# A nanobody against a DUF3846 protein from Eubacteriales

The target was a DUF3846 domain-containing protein from Eubacteriales.

Target sequence: MRVLIIEPRKCPHVAEIDGSLKSMQEIVGGHIEAICPFADKVAIVCDEESKLKSDTEWNRLIPECNDVIKGTFFICGVDGAEFTDLSPELAEKYRNYFRYPPIRIDENGSIHVID

Starting nanobody, numbered sequentially along the chain: QVQLVESGGGPVEAGGSLRLSCAASGRTDSIRAMAWFRQAPGKEREFLSVLMWHNGWTSIADSVKGRFTMSRDPAKITVYLQMNGLKPEDTAVYYCAAGLRGRGYYGFGAESFYDWGQGTQVTVSS

A model of the two together, with the target as the first chain:
């Protein structure tokens, strides 16, 4: 399954994963949750419990749903009930969308976009 | 921890329409997604549609695309399934399901939903 992986402080990259629950959990570092903040038929797959973990780094803002994601997440396609390949066109779109600003949290707990 | 009550089922003539409702109660603040499934006698449960609660985003099964539409009323914490152009093959028990935040899942299949309604019967006559 072709996905776009977004790690803290890194540019997004395309990867092939086997699509198993175990594989997805290993990528996000916990129990998976899907959110669908965009009009495209895509899902963001992330660790639902990441905000409870003190050692997990803040990653990206998702303004479309007023959320901030901690830790690694990935984007895949959705067809009916299933996660599917992310199309090359959508992979490029979201590579550009998430390309630059990692967020940072300053010493006062304020969230900043680094772009 | 969420109770779901379906309504709106019943007999209908082929080519007709029905609107199913599913009202949620209980710990509804934890609802992340709601879905419609159906099960015909002797068949496995079939996914029809899912709605993400925060923004109303939907995905729908190819088998019913163009005929069925899922929607919500956030004030009533209720989802709907509008079913048009009904066929005898649509005869089934229709189930509403809720997916809660903090539960592990990796898609929108039945295994990702932990709270289910009792179902409502839809019978399409020819």

All structures and outcomes described here were predicted by computation, and none was measured.

## The middle of CDR3 and position 54 of CDR2

The first variant, G104→E in CDR3, left predicted affinity essentially unchanged. The glycine had only grazed target I32, whereas the glutamate hydrogen-bonded to target Q25 and lay against H31. These added contacts brought no evident benefit, and the starting design remained the incumbent.

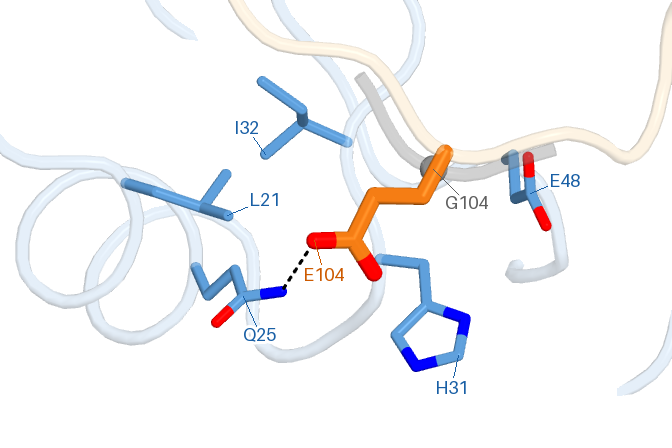
G104→E near target Q25, H31 and I32, with the old side chain in gray, the new one in orange and target residues in blue. Dashes in these pictures mark polar contacts in a single prediction; only those that persist from model to model count as bonds in the text.

When G104→E was paired with H54→D in CDR2, predicted affinity was higher, and this variant became the incumbent. E104 again reached target Q25 and H31, adding packing and a hydrogen bond to the backbone of I32. H54 had rested on target C65, but D54 had no lasting partner. Since E104 alone had been neutral, the aspartate probably mattered, by itself or in combination, although its contacts did not show how.

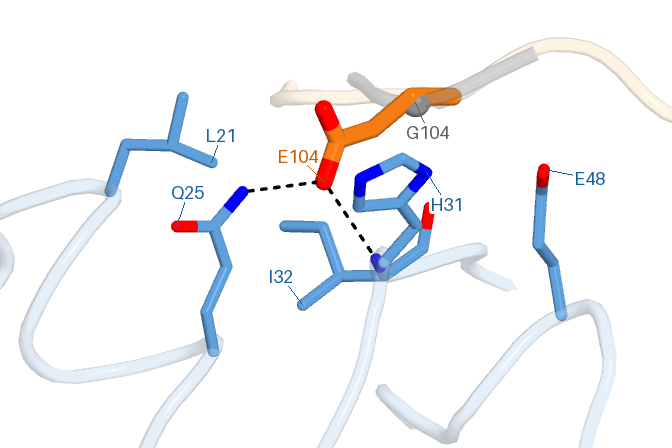
G104→E in the double mutant, with target Q25, H31 and I32.

E104→M made no appreciable difference to the modelled interface, and the glutamate stayed. Methionine gave up both hydrogen bonds and merely brushed target I32; meanwhile, binder Y105 gained contact with target H31 and binder Y106 left target M24. The polar contacts at 104 therefore looked dispensable.

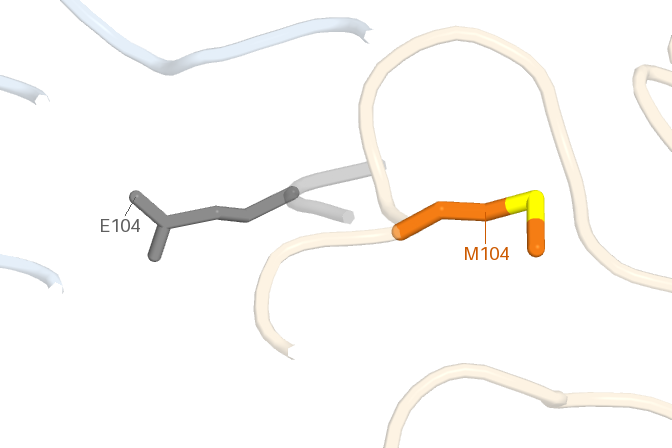
E104→M, with the old binder laid onto the new pose and no target residue near enough to draw.

Next door, Y105→H improved the modelled interface and joined D54 and E104 in the incumbent. The tyrosine had packed against target A34, while the smaller histidine scarcely reached L21. Local contacts did not explain the gain, though the loop may have settled more easily without the larger ring.

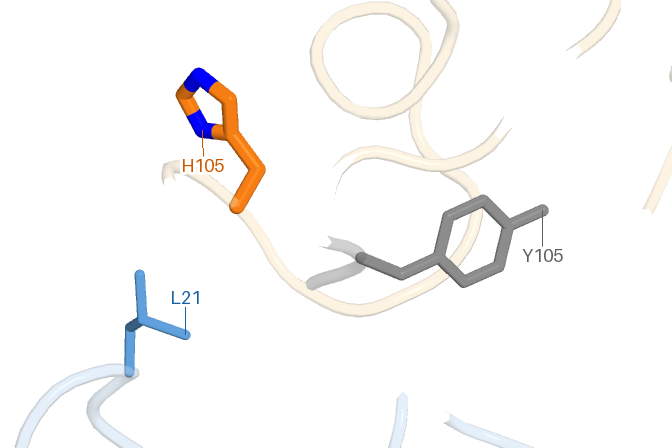
Y105→H beside target L21, with the old binder laid onto the new pose.

## CDR2 and CDR3 around the hydrophobic patch

With S59→K in CDR2 and G102→Y in CDR3, predicted affinity was far lower. No reliable pose emerged, and both mutations were dropped. S59 had hydrogen-bonded to the backbone of target G80, and G102 had sat lightly against target L21, Q25 and I32. Either larger side chain could have crowded the interface.

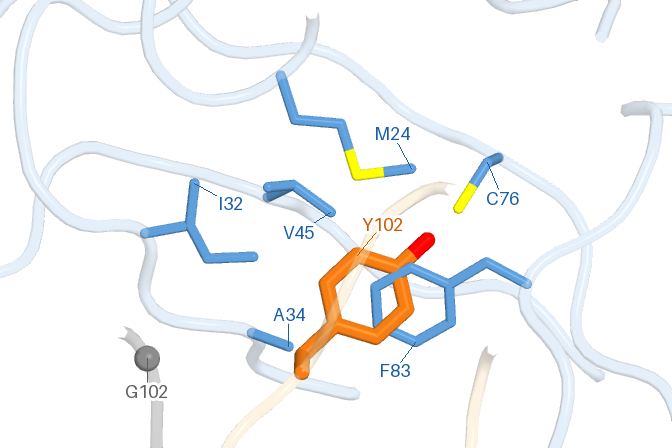
G102→Y among target M24, I32, A34 and F83, with the variant laid onto the earlier design's pose.

The CDR3 pair Y106→N and F108→L was predicted to destabilize the complex severely, again leaving the binding mode uncertain. In the incumbent, Y106 covered target G19, L21, M24 and F83 and hydrogen-bonded to the G19 backbone. F108 lay on target V78, A81 and F83, with a main-chain hydrogen bond to A81. Removing both rings plausibly left too little to cover this hydrophobic patch, but their shares could not be separated.

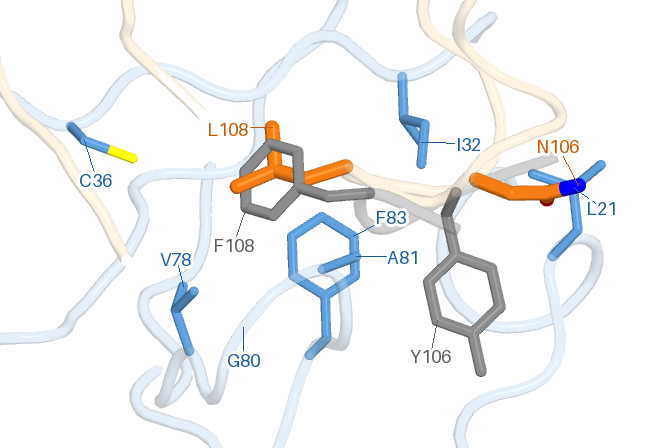
Y106→N and F108→L with target L21, V78, A81 and F83.

E104→I lowered predicted affinity and was not kept. By this stage E104 only skimmed target L21, and isoleucine made similarly faint contact with I32, E33 and A34. The losses appeared elsewhere, as binder W57 and Y106 gave up hydrogen bonds to the backbones of target F38 and G19, respectively. Since methionine had been tolerated earlier, β-branching may have disturbed the loop more than hydrophobicity did.

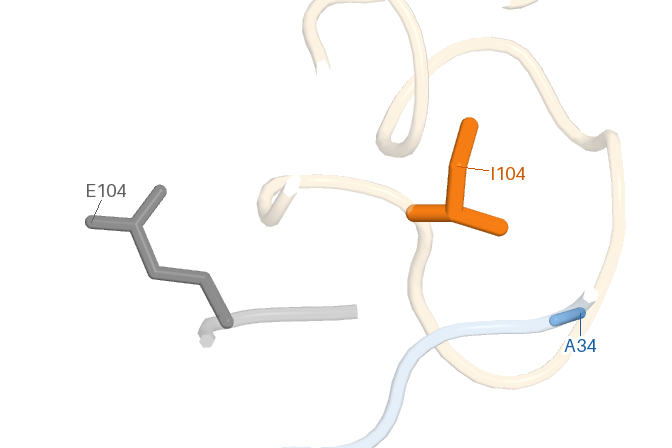
E104→I near target A34, with the old binder laid onto the new pose.

The modelled interface deteriorated sharply with W57→F in CDR2 plus E104→G, so the incumbent stood. W57 had packed on target C36, K41 and V78 and made hydrogen bonds to the backbone at F38 and D40. Phenylalanine, smaller and lacking the indole NH, retained only the C36 and K41 contacts. G104 just grazed target I32, as it had at the start, making the tryptophan the likelier source of the loss.

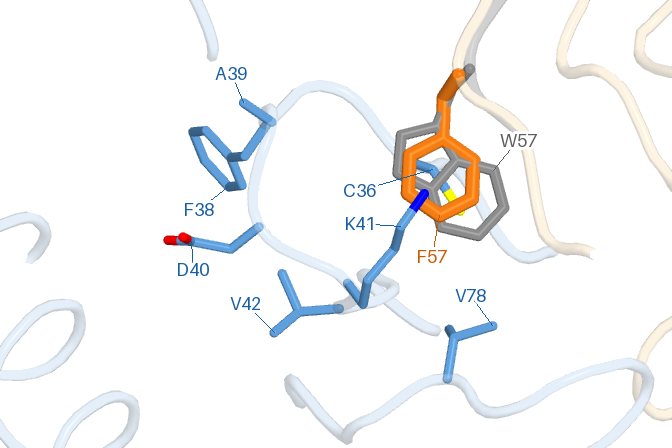
W57→F with target C36, F38, D40, K41 and V78.

Combining S59→T with Y106→V gave much lower predicted affinity, and the pair was discarded. T59 lost the hydrogen bond to target G80 and only brushed K41, V78 and G80, while nearby binder W57 lost its bond to target D40. V106 let go of target G19 but still covered L21, M24 and F83, and binder E104 gained packing on L21. The extra methyl at 59 may have unseated CDR2, although this variant alone could not settle the blame.

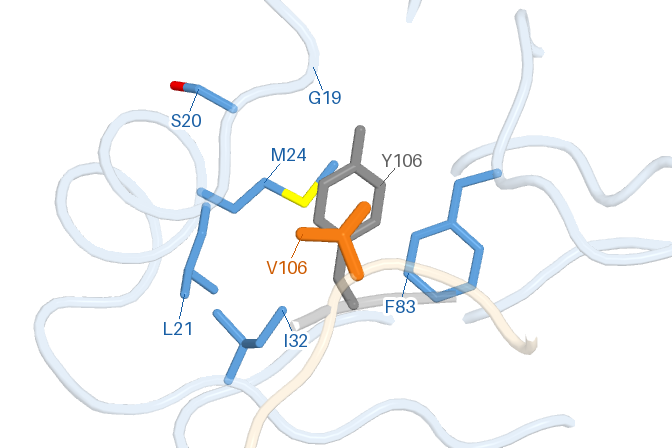
Y106→V with target G19, L21, M24 and F83.

F108→Y alone was predicted to destabilize the complex greatly and was rejected. Tyrosine preserved the main-chain bond to target A81 and the packing on A81 and F83, but lost V78. Its hydroxyl was probably a poor fit for this nonpolar site.

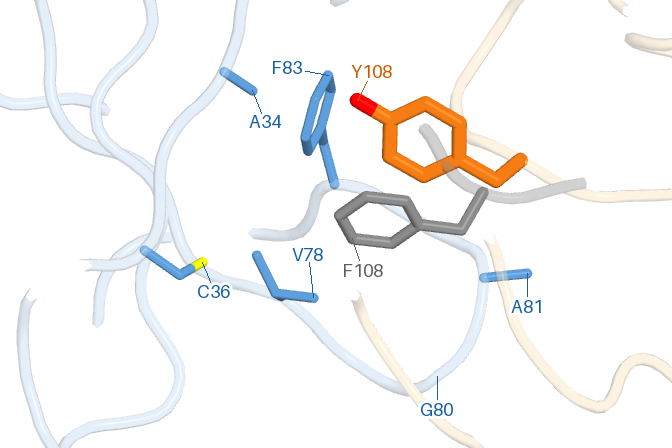
F108→Y against target V78, A81 and F83.

## The target loop from C36 to K41 and its surroundings

Predicted affinity was also far lower for W57→M, which yielded no dependable pose and was set aside. This single mutation isolated the importance of the tryptophan. A flexible methionine presumably could replace neither its broad packing on target C36, K41 and V78 nor its hydrogen bonding to the loop backbone.

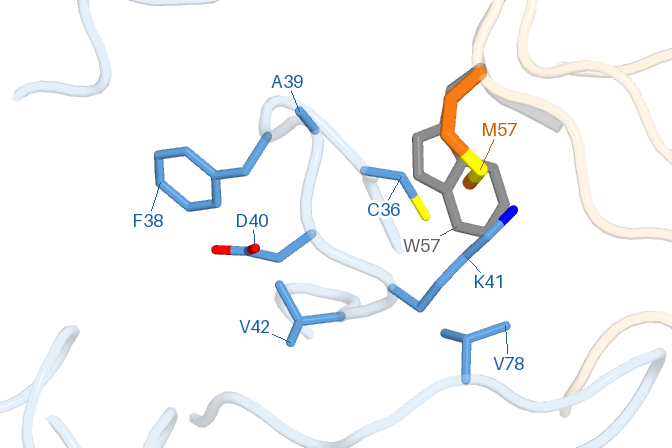
W57→M with target C36, F38, D40, K41 and V78.

With M52→Y and N55→S, both in CDR2, the modelled interface deteriorated badly, and neither was retained. M52 had packed on target C36, and N55 had hydrogen-bonded to its backbone. Tyrosine may have been too bulky or serine too short, but the pose was too uncertain to tell.

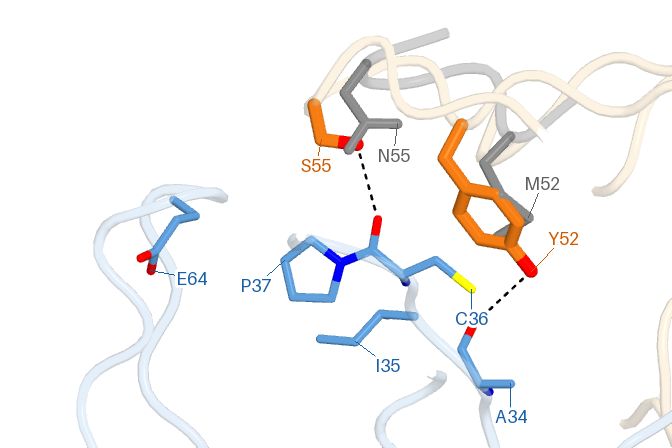
M52→Y and N55→S around target I35, C36 and P37.

N55→A together with F108→L was predicted to be strongly destabilizing, gave no convincing pose and left the incumbent in place. Alanine had no side-chain group to bond to target C36, and leucine lacked the flat ring that had covered V78, A81 and F83. Either loss might have sufficed.

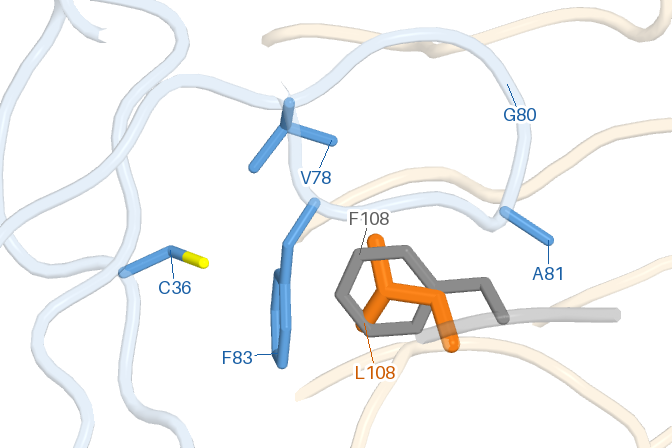
F108→L with target V78, A81 and F83.

## Both flanks of the interface

G102→S with Y106→V raised predicted affinity, making this CDR3 variant the incumbent. S102 packed on target I32, which glycine had only grazed. V106 again lost target G19 while holding L21, M24 and F83, and binder R103 gained a salt bridge to target E48. Neither mutation could take sole credit. Still, valine was evidently acceptable at 106 here, which strengthened the suspicion that T59 had caused the earlier loss.

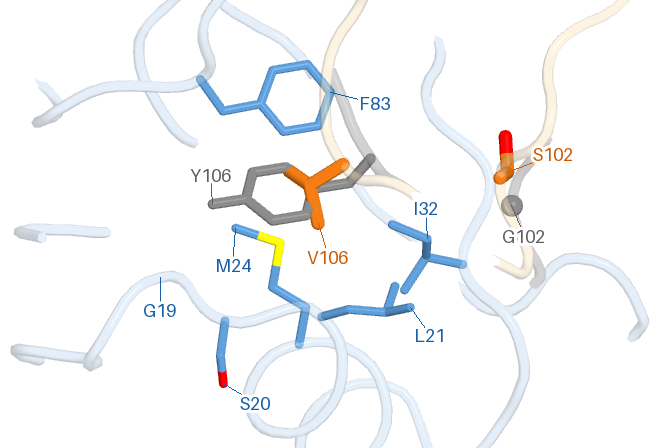
Y106→V and G102→S with target L21, M24, I32 and F83.

The CDR2 pair N55→F and W57→E gave far lower predicted affinity, with no trustworthy pose, and was not adopted. It removed both side chains that had hydrogen-bonded to the target backbone at C36, F38 and D40. It also put a negative charge where the indole had lain near target D40, which was probably unfavorable.

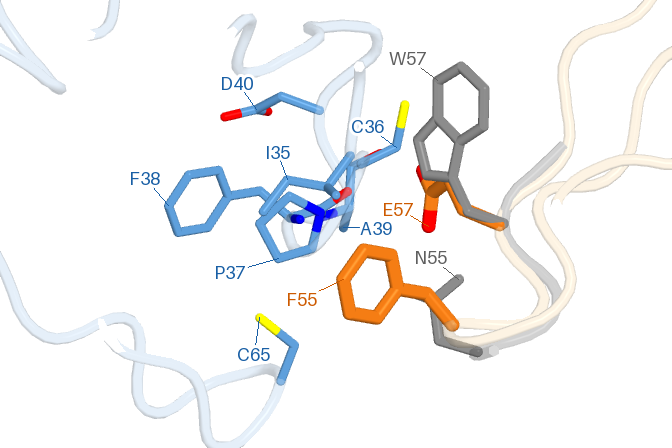
W57→E and N55→F along target C36 to D40, with the variant laid onto the earlier design's pose.

## What this target wants from a binder

The best design carried H54→D, G102→S, G104→E, Y105→H and Y106→V. Its interface was confidently modelled, and its predicted affinity was far higher than that of the starting nanobody.

Best design: QVQLVESGGGPVEAGGSLRLSCAASGRTDSIRAMAWFRQAPGKEREFLSVLMWDNGWTSIADSVKGRFTMSRDPAKITVYLQMNGLKPEDTAVYYCAAGLRSREHVGFGAESFYDWGQGTQVTVSS

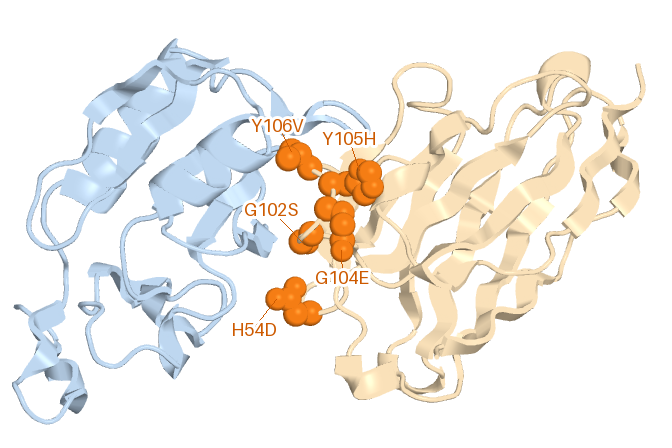
The final complex, with the target in pale blue, the binder in pale orange and the side chains that differ from the start as orange spheres.

The predictions most clearly favored two binder aromatics: tryptophan at 57, to pack on and hydrogen-bond to the target's C36–K41 loop, and phenylalanine at 108, to cover target V78, A81 and F83. They also favored keeping M52 and N55 against target C36 and a small hydrogen-bonding serine at 59 against target G80, although these were only changed in pairs. Framework F47, on target G80 and A81, was never varied.

Elsewhere in CDR3, the preferred combination placed a compact hydrophobe at 106 on target L21, M24 and F83, a small residue at 102 on target I32, and R103 in salt bridges with target E48 and E49. D54 and H105 were favored without any clear contact to explain them. The predictions argued against replacing W57, adding a hydroxyl at 108 or putting isoleucine at 104 and, less certainly, against enlarging 59 or placing a bulky ring at 102.